Scientist: The starting design is an antibody Fv against a bacterial Fur family transcriptional regulator.

Target: MKKMTIQEDLKEKGLKSTKHRMAILDILVKKDHPISAEQIFFEIQEMDVAINLSTVYRNLEVLVEKSMVTKLTLSGDNRSVYEYNRMVHRHYLICLGCKKILAIEHCPIKKYEQQIESETDYKIVGHKLDLYGYCPECREK

Starting design: VH: QVQLVQSGAEVKKPGASVKVSCKASGYTFTDYNIHWVRQAPGQGLEWMGYIIPRFSLAKYNEKFKGKATMTSDTSASTAYMELSSLRSDDTAVYYCARTPPNGDDAFAYWGQGTTVTVSS VL: DIVMTQSPSTLSASVGDRVTITCKASQSVDDNLAWYQQKPGKAPKLLISDATDLESGVPSRFSGSGSGTEFTLTISSLQPDDFATYFCQQHKITPFTFGQGTKLEIK

The two are predicted to dock like this:
């Protein structure tokens, strides 16, 4: 799979490569799990980039609209988390005890979606599925 | 209308400290950083750093580490800058400033300035 | 630190003149360049951000151009109110740095 640079992806989406947008995307590209806007803001403070919290939210809204970033609202938690859109379908397993997030590499419902398309004659274009439970350490409690 | 109102002029002797205040109004204080910029007499502008009110975290220009301490009081919507161990070359006008809402790091809003004079 | 160098240091001009002030950065700041006007005893006033974006309430005779390392502030028809010192500032990375200033004197 060819890796596109962040600048190439922005150009493809018709977006200007601002310093704040680049800083946000650089952080998200390196994460293997979704993170909150405030975590993004906090991590930017370790860089030589000044940014207001309001600027982080405004940029995330644009990036989600252009599908460069995916916004998720986790069940039982009203705050939103964000991840770079890698053009791959991911599902997450969330520990309710310690809040660890584990990526599930395969879509578990692909065949079920094909069955529903067959039965309803709908074209399915997406789904939401995350799993909640207790990691080995938390399940002992 | 965003306003930044600073404390009044100070005259200090070498070795003393001074604490300059910057009271903000017209916006949500914790949404924006407050920057500090100094201007020595007849000189240009020097960026000193900023306070992040949401996290009570300051970021300093390396030149002013150890000289300046930046803090804030969210309940009072006020930023502070304390200068320690004052010397005559700390004589300057000190401004607080804020960036515009559009995300640029230019300074659209400025306090009126606080003159600090350090003399024997 | 990114060094910002303005030229000229002092500029004398007449009302109605077209005036140009140049700012050079020691490395690329992309379009992260602001221009300020400062009158004696007053705080700086933001004129232009992002190299070309005119601030609300600033007269249209002011314009900015450039990118990367070289930038220009232009006043198309100088007015008496334009007597001041002008500063550029890079806002790409911290520490933010200012040019040394250009004093505009009206003949």
């Amino acid at each position: 799979m060819k890796k596109m640079t962040i600048q190439e992806d922005l150009k493809e989406k018709g977006l200007k490569s601002t310093k704040h947008r680049m800083a946000i995307l650089d952080i998200l590209v390196k994460k293997d799990h979704p993170i909150s806007a405030e975590q993004i803001f906090f991590e930017i403070q370790e860089m030589d980039v000044a940014i207001n919290l309001s600027t982080v939210y405004r940029n995330l809204e644009v990036l989600v609209e252009k599908s460069m970033v995916t916004k998720l609202t986790l069940s039982g938690d009203n705050r939103s988390v964000y991840e770079y859109n890698r053009m791959v379908h991911r599902h997450y397993l969330i520990c309710l005890g310690c809040k660890k997030i584990l990526a599930i590499e395969h879509c578990p419902i692909k065949k079920y979606e094909q069955q529903i398309e067959s039965e309803t004659d709908y074209k399915i274009v997406g789904h939401k599925l995350d799993l909640y439970g207790y990691c080995p350490e938390c399940r002992e409690k | 209308q965003v306003q930044l109102v600073q404390s009044g002029a100070e005259v200090k002797k070498p070795g003393a400290s001074v604490k300059v205040s910057c009271k903000a109004s017209g916006y949500t204080f914790t949404d924006y950083n407050i920057h500090w910029v100094r201007q020595a007499p007849g000189q240009g502008l020097e960026w000193m750093g900023y306070i992040i009110p949401r996290f009570s975290l300051a970021k300093y220009n390396e030149k002013f580490k150890g000289k300046a301490t930046m803090t804030s009081d969210t309940s009072a919507s006020t930023a502070y800058m304390e200068l320690s161990s004052l010397r005559s070359d700390d004589t300057a006008v000190y401004y607080c400033a804020r960036t515009p809402p559009n995300g640029d790091d230019a300074f659209a809003y400025w306090g009126q300035g606080t003159t600090v004079t350090v003399s024997s | 630190d990114i060094v910002m160098t303005q030229s000229p240091s002092t500029l004398s001009a007449s009302v109605g003149d077209r005036v140009t002030i140049t700012c050079k950065a020691s490395q690329s700041v992309d379009d992260n360049l602001a221009w300020y006007q400062q009158k004696p005893g007053k705080a700086p006033k933001l004129l232009i951000s992002d190299a070309t974006d005119l601030e609300s309430g600033v007269p249209s005779r002011f314009s900015g151009s450039g990118s990367g390392t070289e930038f220009t502030l232009t006043i198309s028809s100088l007015q008496p109110d334009d007597f001041a010192t002008y500063f550029c500032q890079q806002h790409k990375i911290t520490p933010f740095t200012f040019g040394q200033g250009t004093k505009l004197e009206i003949k």

How does it sit?

Colleague: Every structure and binding effect here is computed, not measured. HC and LC mark the binder's heavy and light chains, each numbered sequentially. HC Ile52 and Phe55 rest on a target helix at Phe41, while HC Arg54 forms a salt bridge with target Glu38. HC Tyr32, Asn33 and Thr99 gather around the target's loop residue Asn52. HC Asp105 pairs with target Lys19, and LC Asp31 with target Lys16. This design is our reference until a mutant improves on it.

Scientist: What does LC Thr94→Asn do?

Colleague: The threonine, in CDR-L3, shares a backbone hydrogen bond with target Asp48. The swap is predicted to be neutral, so the reference stays. Asparagine only grazes Asp48, and hydrogen bonds from HC Tyr50 to target Gln45 and from LC Lys92 to target Lys19 disappear, suggesting that these bonds are dispensable.

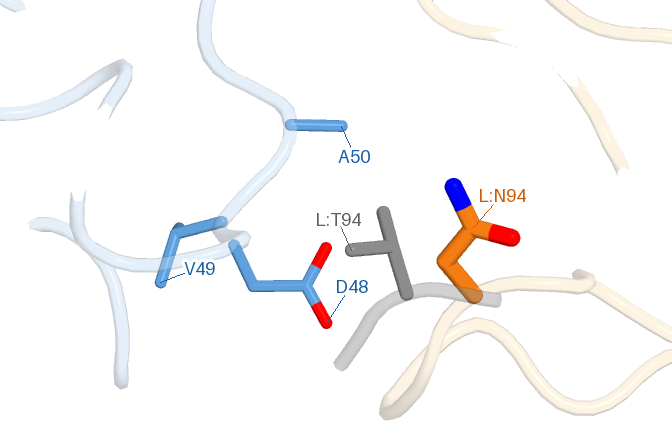
LC Thr94→Asn beside target Asp48, Val49 and Ala50, with the old side chain gray, the new one orange and target residues blue. These views use one predicted model apiece and draw its polar contacts as dashes; a bond that most other predictions lack is treated as absent in the text.

Scientist: And HC Ile52→Tyr?

Colleague: This CDR-H2 isoleucine lies against target Phe41 and Gln45. Tyrosine is expected to hurt badly. No reliable pose emerges, so I can only infer that the ring is too bulky for the space beside the helix.

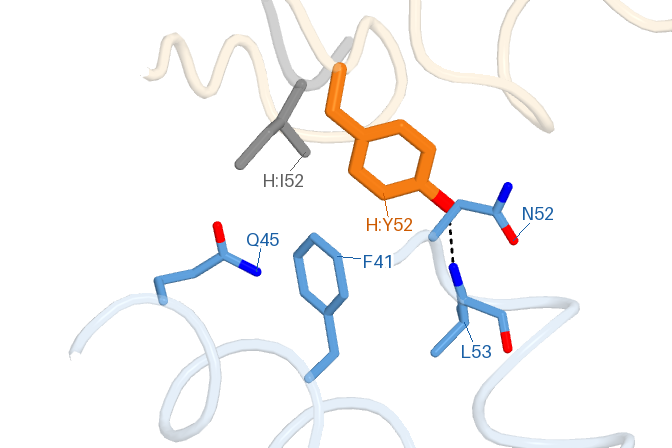
HC Ile52→Tyr with target Phe41, Gln45, Asn52 and Leu53.

Scientist: What about HC Pro101→Val, in CDR-H3?

Colleague: The proline just brushes target Arg58. Replacing it is predicted to be strongly deleterious, and the mutant cannot be placed with confidence. So light a contact doesn't explain that; perhaps proline's rigid backbone holds the loop in shape.

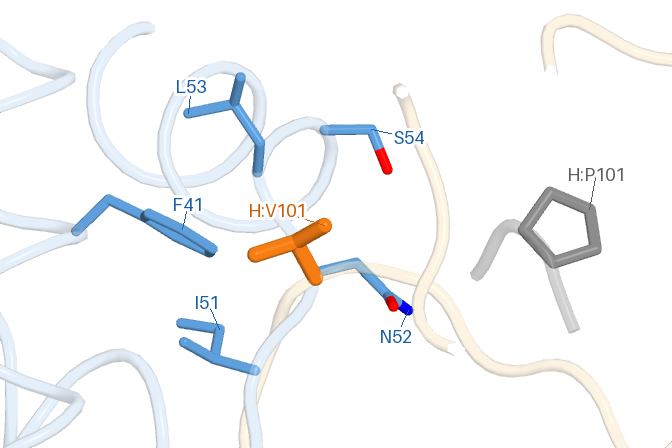
HC Pro101→Val laid onto the reference's pose, with target Phe41, Ile51, Asn52, Leu53 and Ser54.

Scientist: How does LC Lys92→Trp fare?

Colleague: The lysine, in CDR-L3, hydrogen-bonds to target Lys19 through its backbone. This swap is expected to help, and the mutant becomes the reference. Tryptophan keeps the bond and adds packing against Lys19. Its ring probably covers the hydrocarbon stretch of that lysine, and removing a like charge nearby may also count.

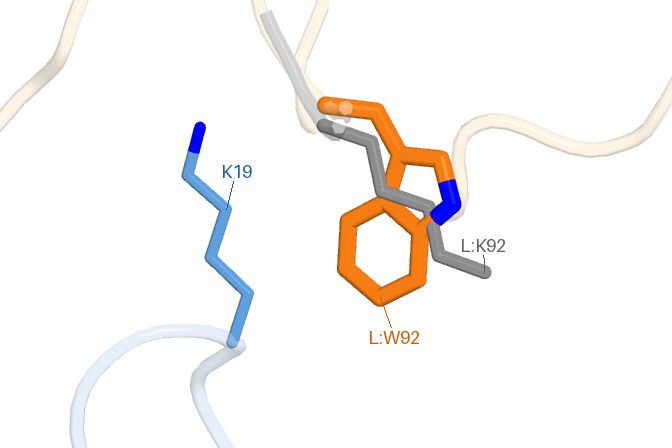
LC Lys92→Trp beside target Lys19.

Scientist: What happens with HC Asp31→Leu?

Colleague: The aspartate, in CDR-H1, bonds backbone to backbone with target Leu53 and Ser54. Leucine is predicted to be beneficial and joins LC Trp92 in the reference. It preserves that pairing, adds backbone bonding to Ser54, and settles against target Leu53, Ser54 and Tyr57. A nonpolar side chain seems to suit this largely hydrophobic helix surface.

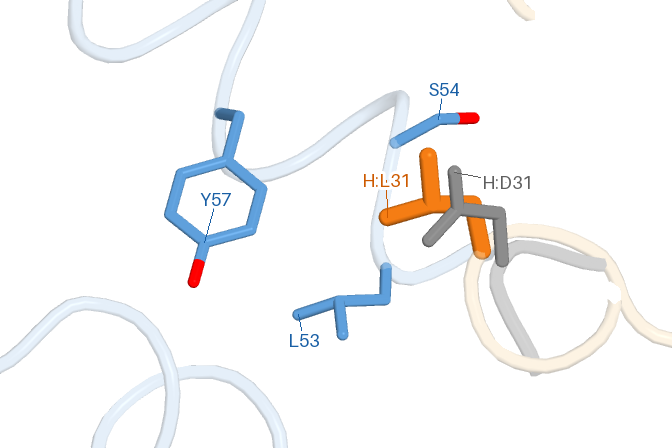
HC Asp31→Leu with target Leu53, Ser54 and Tyr57.

Scientist: And HC Gly103→Thr?

Colleague: The glycine's backbone, in CDR-H3, hydrogen-bonds to target His20. Threonine is expected to hurt, so glycine stays. The new residue makes no lasting contact, while neighboring HC Asp104 now engages target His20 and Thr55. The loop apparently rearranges, perhaps because a branched residue cannot adopt glycine's backbone shape.

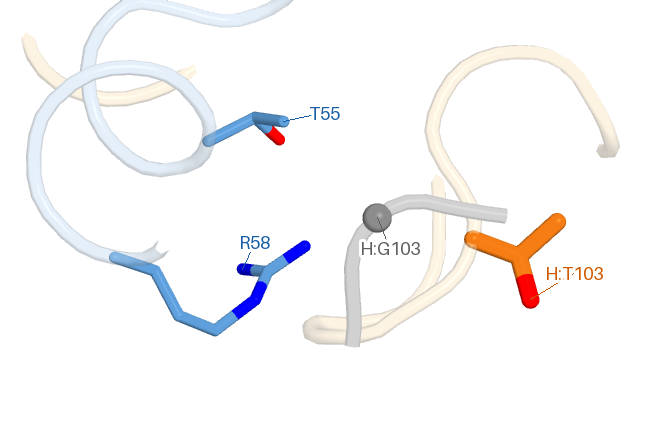
HC Gly103→Thr near target Thr55 and Arg58.

Scientist: Suppose HC Ile52→Gly and HC Leu57→Tyr come together.

Colleague: Both old residues, in CDR-H2, touch target Gln45, and the isoleucine also meets target Phe41. The pair is predicted to be deleterious. Glycine hardly reaches Gln45 and loses Phe41, while tyrosine lies against Gln45 and bonds to its backbone. Nearby contacts shift too. A gap left by isoleucine is plausible, but this mutant cannot separate the swaps.

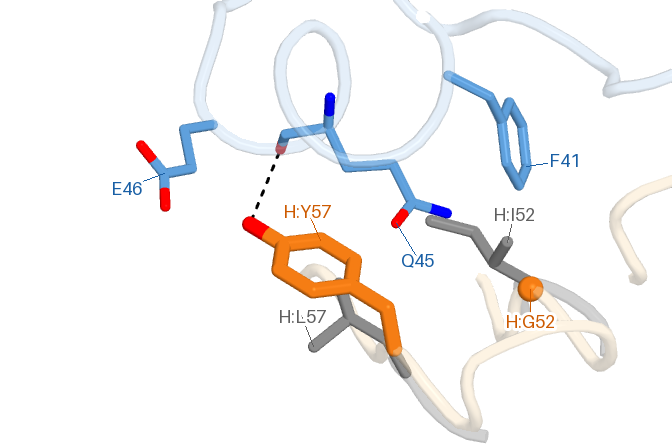
HC Leu57→Tyr and HC Ile52→Gly with target Phe41, Gln45 and Glu46.

Scientist: What about HC Ile52→Thr alone?

Colleague: Again the isoleucine starts against target Phe41 and Gln45. Threonine is predicted to be neutral, and the reference keeps isoleucine. The mutant still touches Phe41, and HC Tyr50 gains a hydrogen bond to Gln45 as neighboring packing is reshuffled. Being compact and branched like isoleucine, threonine probably fills enough of the same space.

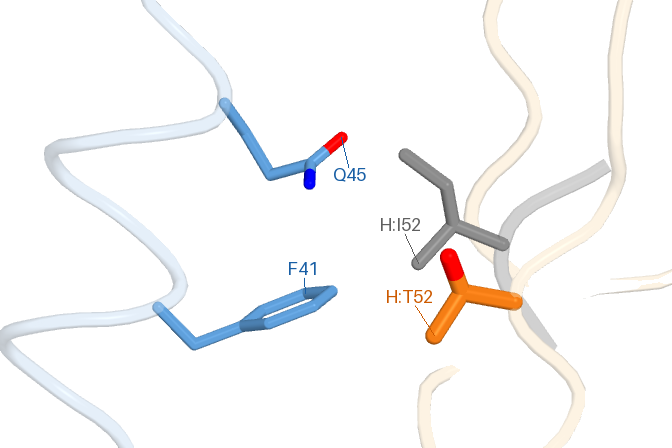
HC Ile52→Thr beside target Phe41 and Gln45.

Scientist: How about HC Asn102→His?

Colleague: This CDR-H3 asparagine uses its backbone to bond with target Arg58. The swap is expected to neither help nor hurt, and is not kept. Histidine only skims Arg58, and HC Gly103 and Asp105 lose their bonds to target His20. Those bonds may contribute little, or something the contacts don't show may compensate.

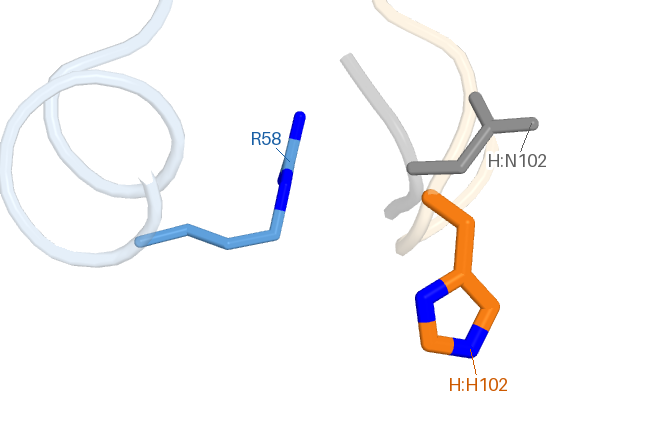
HC Asn102→His beside target Arg58.

Scientist: What comes of HC Leu31→Asp with LC His91→Asp?

Colleague: The leucine covers target Leu53, Ser54 and Tyr57, and the CDR-L3 histidine's backbone bonds to target Lys19. Together the swaps are expected to hurt. LC Asp91 retains that bond, but HC Asp31 contacts only Ser54. Losing leucine's packing is a likely cost, given the earlier comparison at that position; the LC swap's share is unknown.

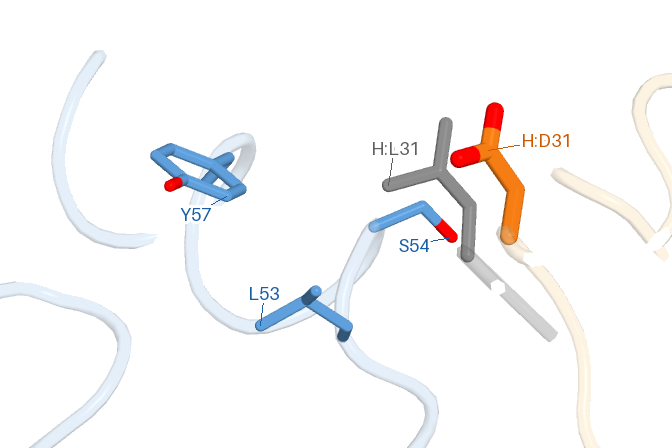
HC Leu31→Asp with target Leu53, Ser54 and Tyr57.

Scientist: And HC Leu31→Ser?

Colleague: Leucine supplies both backbone bonds and packing at the target's Leu53, Ser54 and Tyr57 patch. Serine is predicted to be strongly deleterious. The backbone bonds survive while the packing vanishes, which suggests that the nonpolar side chain itself matters.

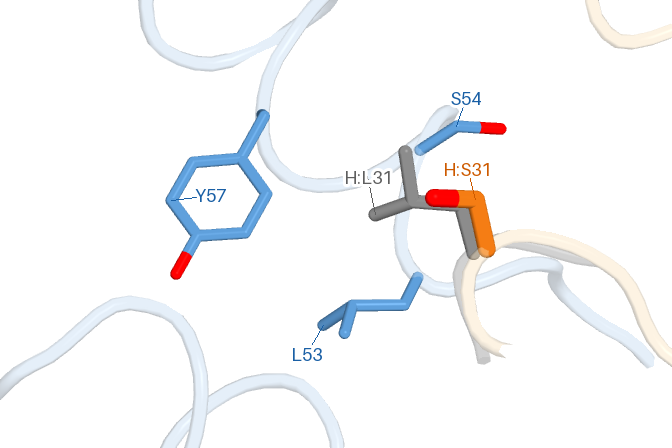
HC Leu31→Ser with target Leu53, Ser54 and Tyr57.

Scientist: What about HC Tyr32→Asn plus HC Phe55→Tyr?

Colleague: The CDR-H1 tyrosine rests on target Asn52 and Ser54, and the CDR-H2 phenylalanine on target Phe41, Phe42 and Gln45. This combination is expected to hurt. HC Asn32 still touches Asn52 and hydrogen-bonds to it and Ser54, while HC Tyr55 keeps the aromatic contacts but loses Gln45. Reduced packing at either site could be responsible.

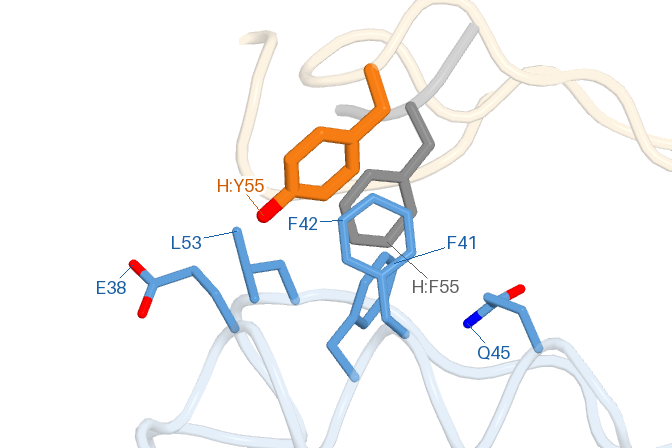
HC Phe55→Tyr with target Glu38, Phe41, Phe42, Gln45 and Leu53.

Scientist: And HC Tyr32→Asn by itself?

Colleague: That removes only the ring lying on target Asn52 and Ser54. It is predicted to be deleterious as well. Asparagine stays against Asn52 but trades packing on Ser54 for a hydrogen bond, and HC Phe55 slips off target Gln45. Broad contact seems more valuable here than an added polar bond. This swap could account for the pair's result, leaving HC Tyr55's effect unsettled.

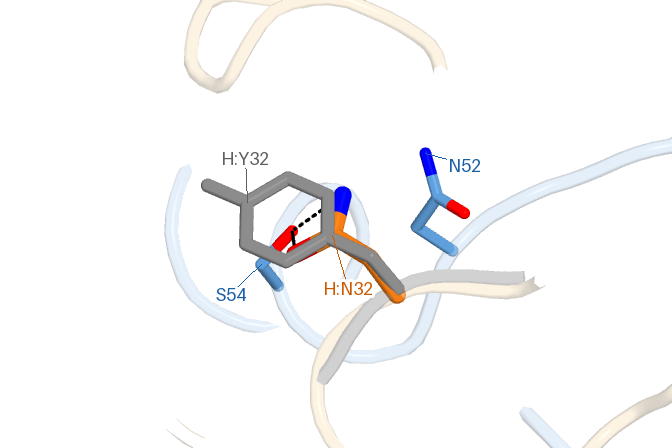
HC Tyr32→Asn beside target Asn52 and Ser54.

Scientist: How does HC Leu31→Asn compare with the reference?

Colleague: It replaces the leucine on target Leu53, Ser54 and Tyr57 with a polar residue of similar size. That is expected to hurt greatly. Only the backbone pairing with Leu53 and Ser54 remains, so size without hydrophobicity appears insufficient. The contacts don't explain why asparagine and serine seem to cost more than aspartate.

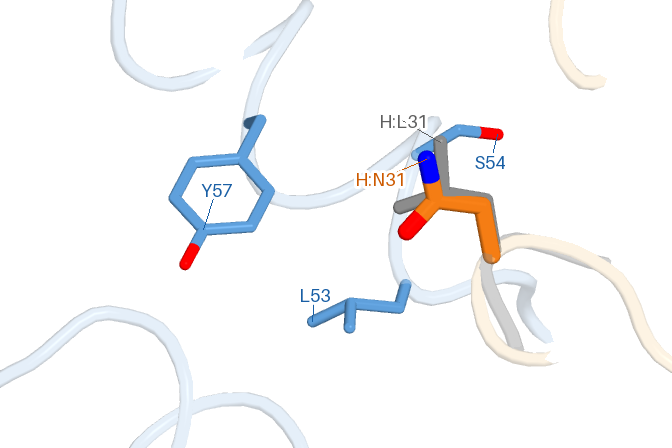
HC Leu31→Asn with target Leu53, Ser54 and Tyr57.

Scientist: What does HC Ile52→Asp do?

Colleague: It puts a carboxylate where isoleucine meets target Phe41 and Gln45. The swap is predicted to be severely deleterious, with no trustworthy pose to inspect. Since uncharged threonine is tolerated, the likely problem is burying a charge against an aromatic ring.

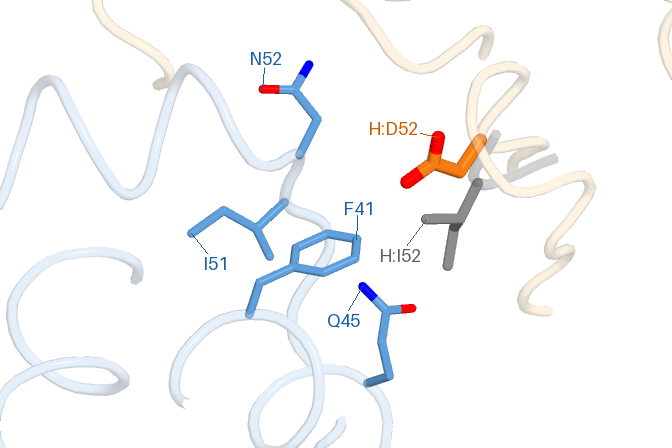
HC Ile52→Asp with target Phe41, Gln45, Ile51 and Asn52.

Scientist: And HC Arg54→Phe together with LC Asp53→Asn?

Colleague: The CDR-H2 arginine has its salt bridge to target Glu38 and leans on target Phe41 and Leu53. The CDR-L2 aspartate has no consistent target contact. This pair is predicted to be beneficial, and both swaps enter the reference. HC Phe54 gives up the salt bridge but nestles against Glu38, Phe41 and Leu53, while LC Asn53 remains unengaged. A ring may suit that mostly nonpolar patch better, although neither swap is isolated and the LC charge change could contribute.

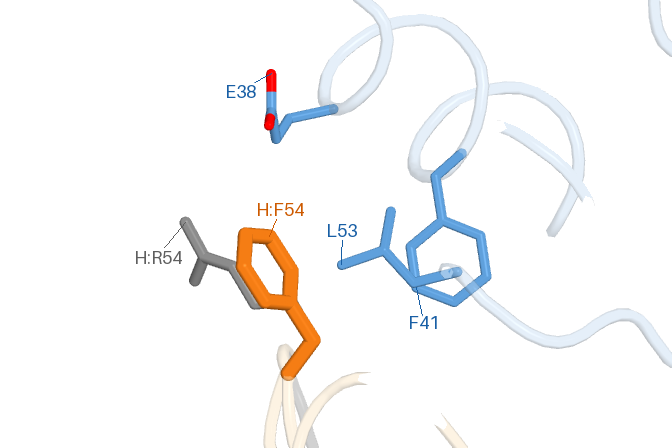
HC Arg54→Phe with target Glu38, Phe41 and Leu53.

Scientist: What about HC Leu31→Asp with LC Trp92→Arg?

Colleague: Leucine sits on target Leu53, Ser54 and Tyr57, and tryptophan on target Lys19. Replacing both is expected to hurt, so the reference stands. Each position keeps its backbone bonding and loses its packing, and arginine brings a positive charge near Lys19. Either swap, or both, may explain the decline.

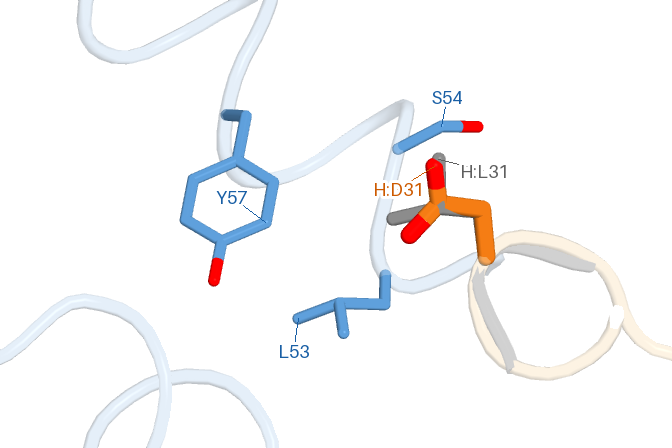
HC Leu31→Asp beside target Leu53, Ser54 and Tyr57.

Scientist: Which design comes out best overall?

Colleague: The one carrying HC Asp31→Leu, HC Arg54→Phe, LC Asp53→Asn and LC Lys92→Trp. Relative to the start, this set is predicted to be strongly beneficial, and the interface is modelled with confidence.

Its sequence: VH: QVQLVQSGAEVKKPGASVKVSCKASGYTFTLYNIHWVRQAPGQGLEWMGYIIPFFSLAKYNEKFKGKATMTSDTSASTAYMELSSLRSDDTAVYYCARTPPNGDDAFAYWGQGTTVTVSS VL: DIVMTQSPSTLSASVGDRVTITCKASQSVDDNLAWYQQKPGKAPKLLISDATNLESGVPSRFSGSGSGTEFTLTISSLQPDDFATYFCQQHWITPFTFGQGTKLEIK

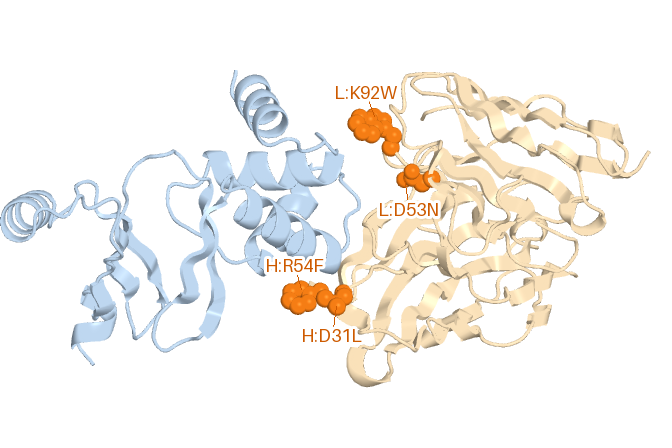
The whole final complex, with the target pale blue, the binder pale orange and side chains that differ from the start as orange spheres.

Scientist: So what does this target want from a binder?

Colleague: The predictions favor nonpolar packing on its helices, added to existing backbone hydrogen bonds. That means leucine at HC 31 against target Leu53 and Tyr57, tyrosine at HC 32 over target Asn52 and Ser54, and tryptophan at LC 92 along target Lys19. Around target Phe41, they favor a compact, branched, uncharged residue at HC 52, either isoleucine or threonine. The best design flanks it with HC Phe54 and Phe55, though support for Phe54 comes only alongside LC Asn53. It also retains HC Asn33 and Thr99 at target Asn52, and the salt bridges from HC Asp105 and LC Asp31 to the target's lysines, none of which these mutants test directly.

The predictions disfavor small polar residues at HC 31, asparagine at HC 32, and a large ring or negative charge at HC 52. They also favor keeping HC Pro101 and Gly103, whose value probably lies in shaping CDR-H3.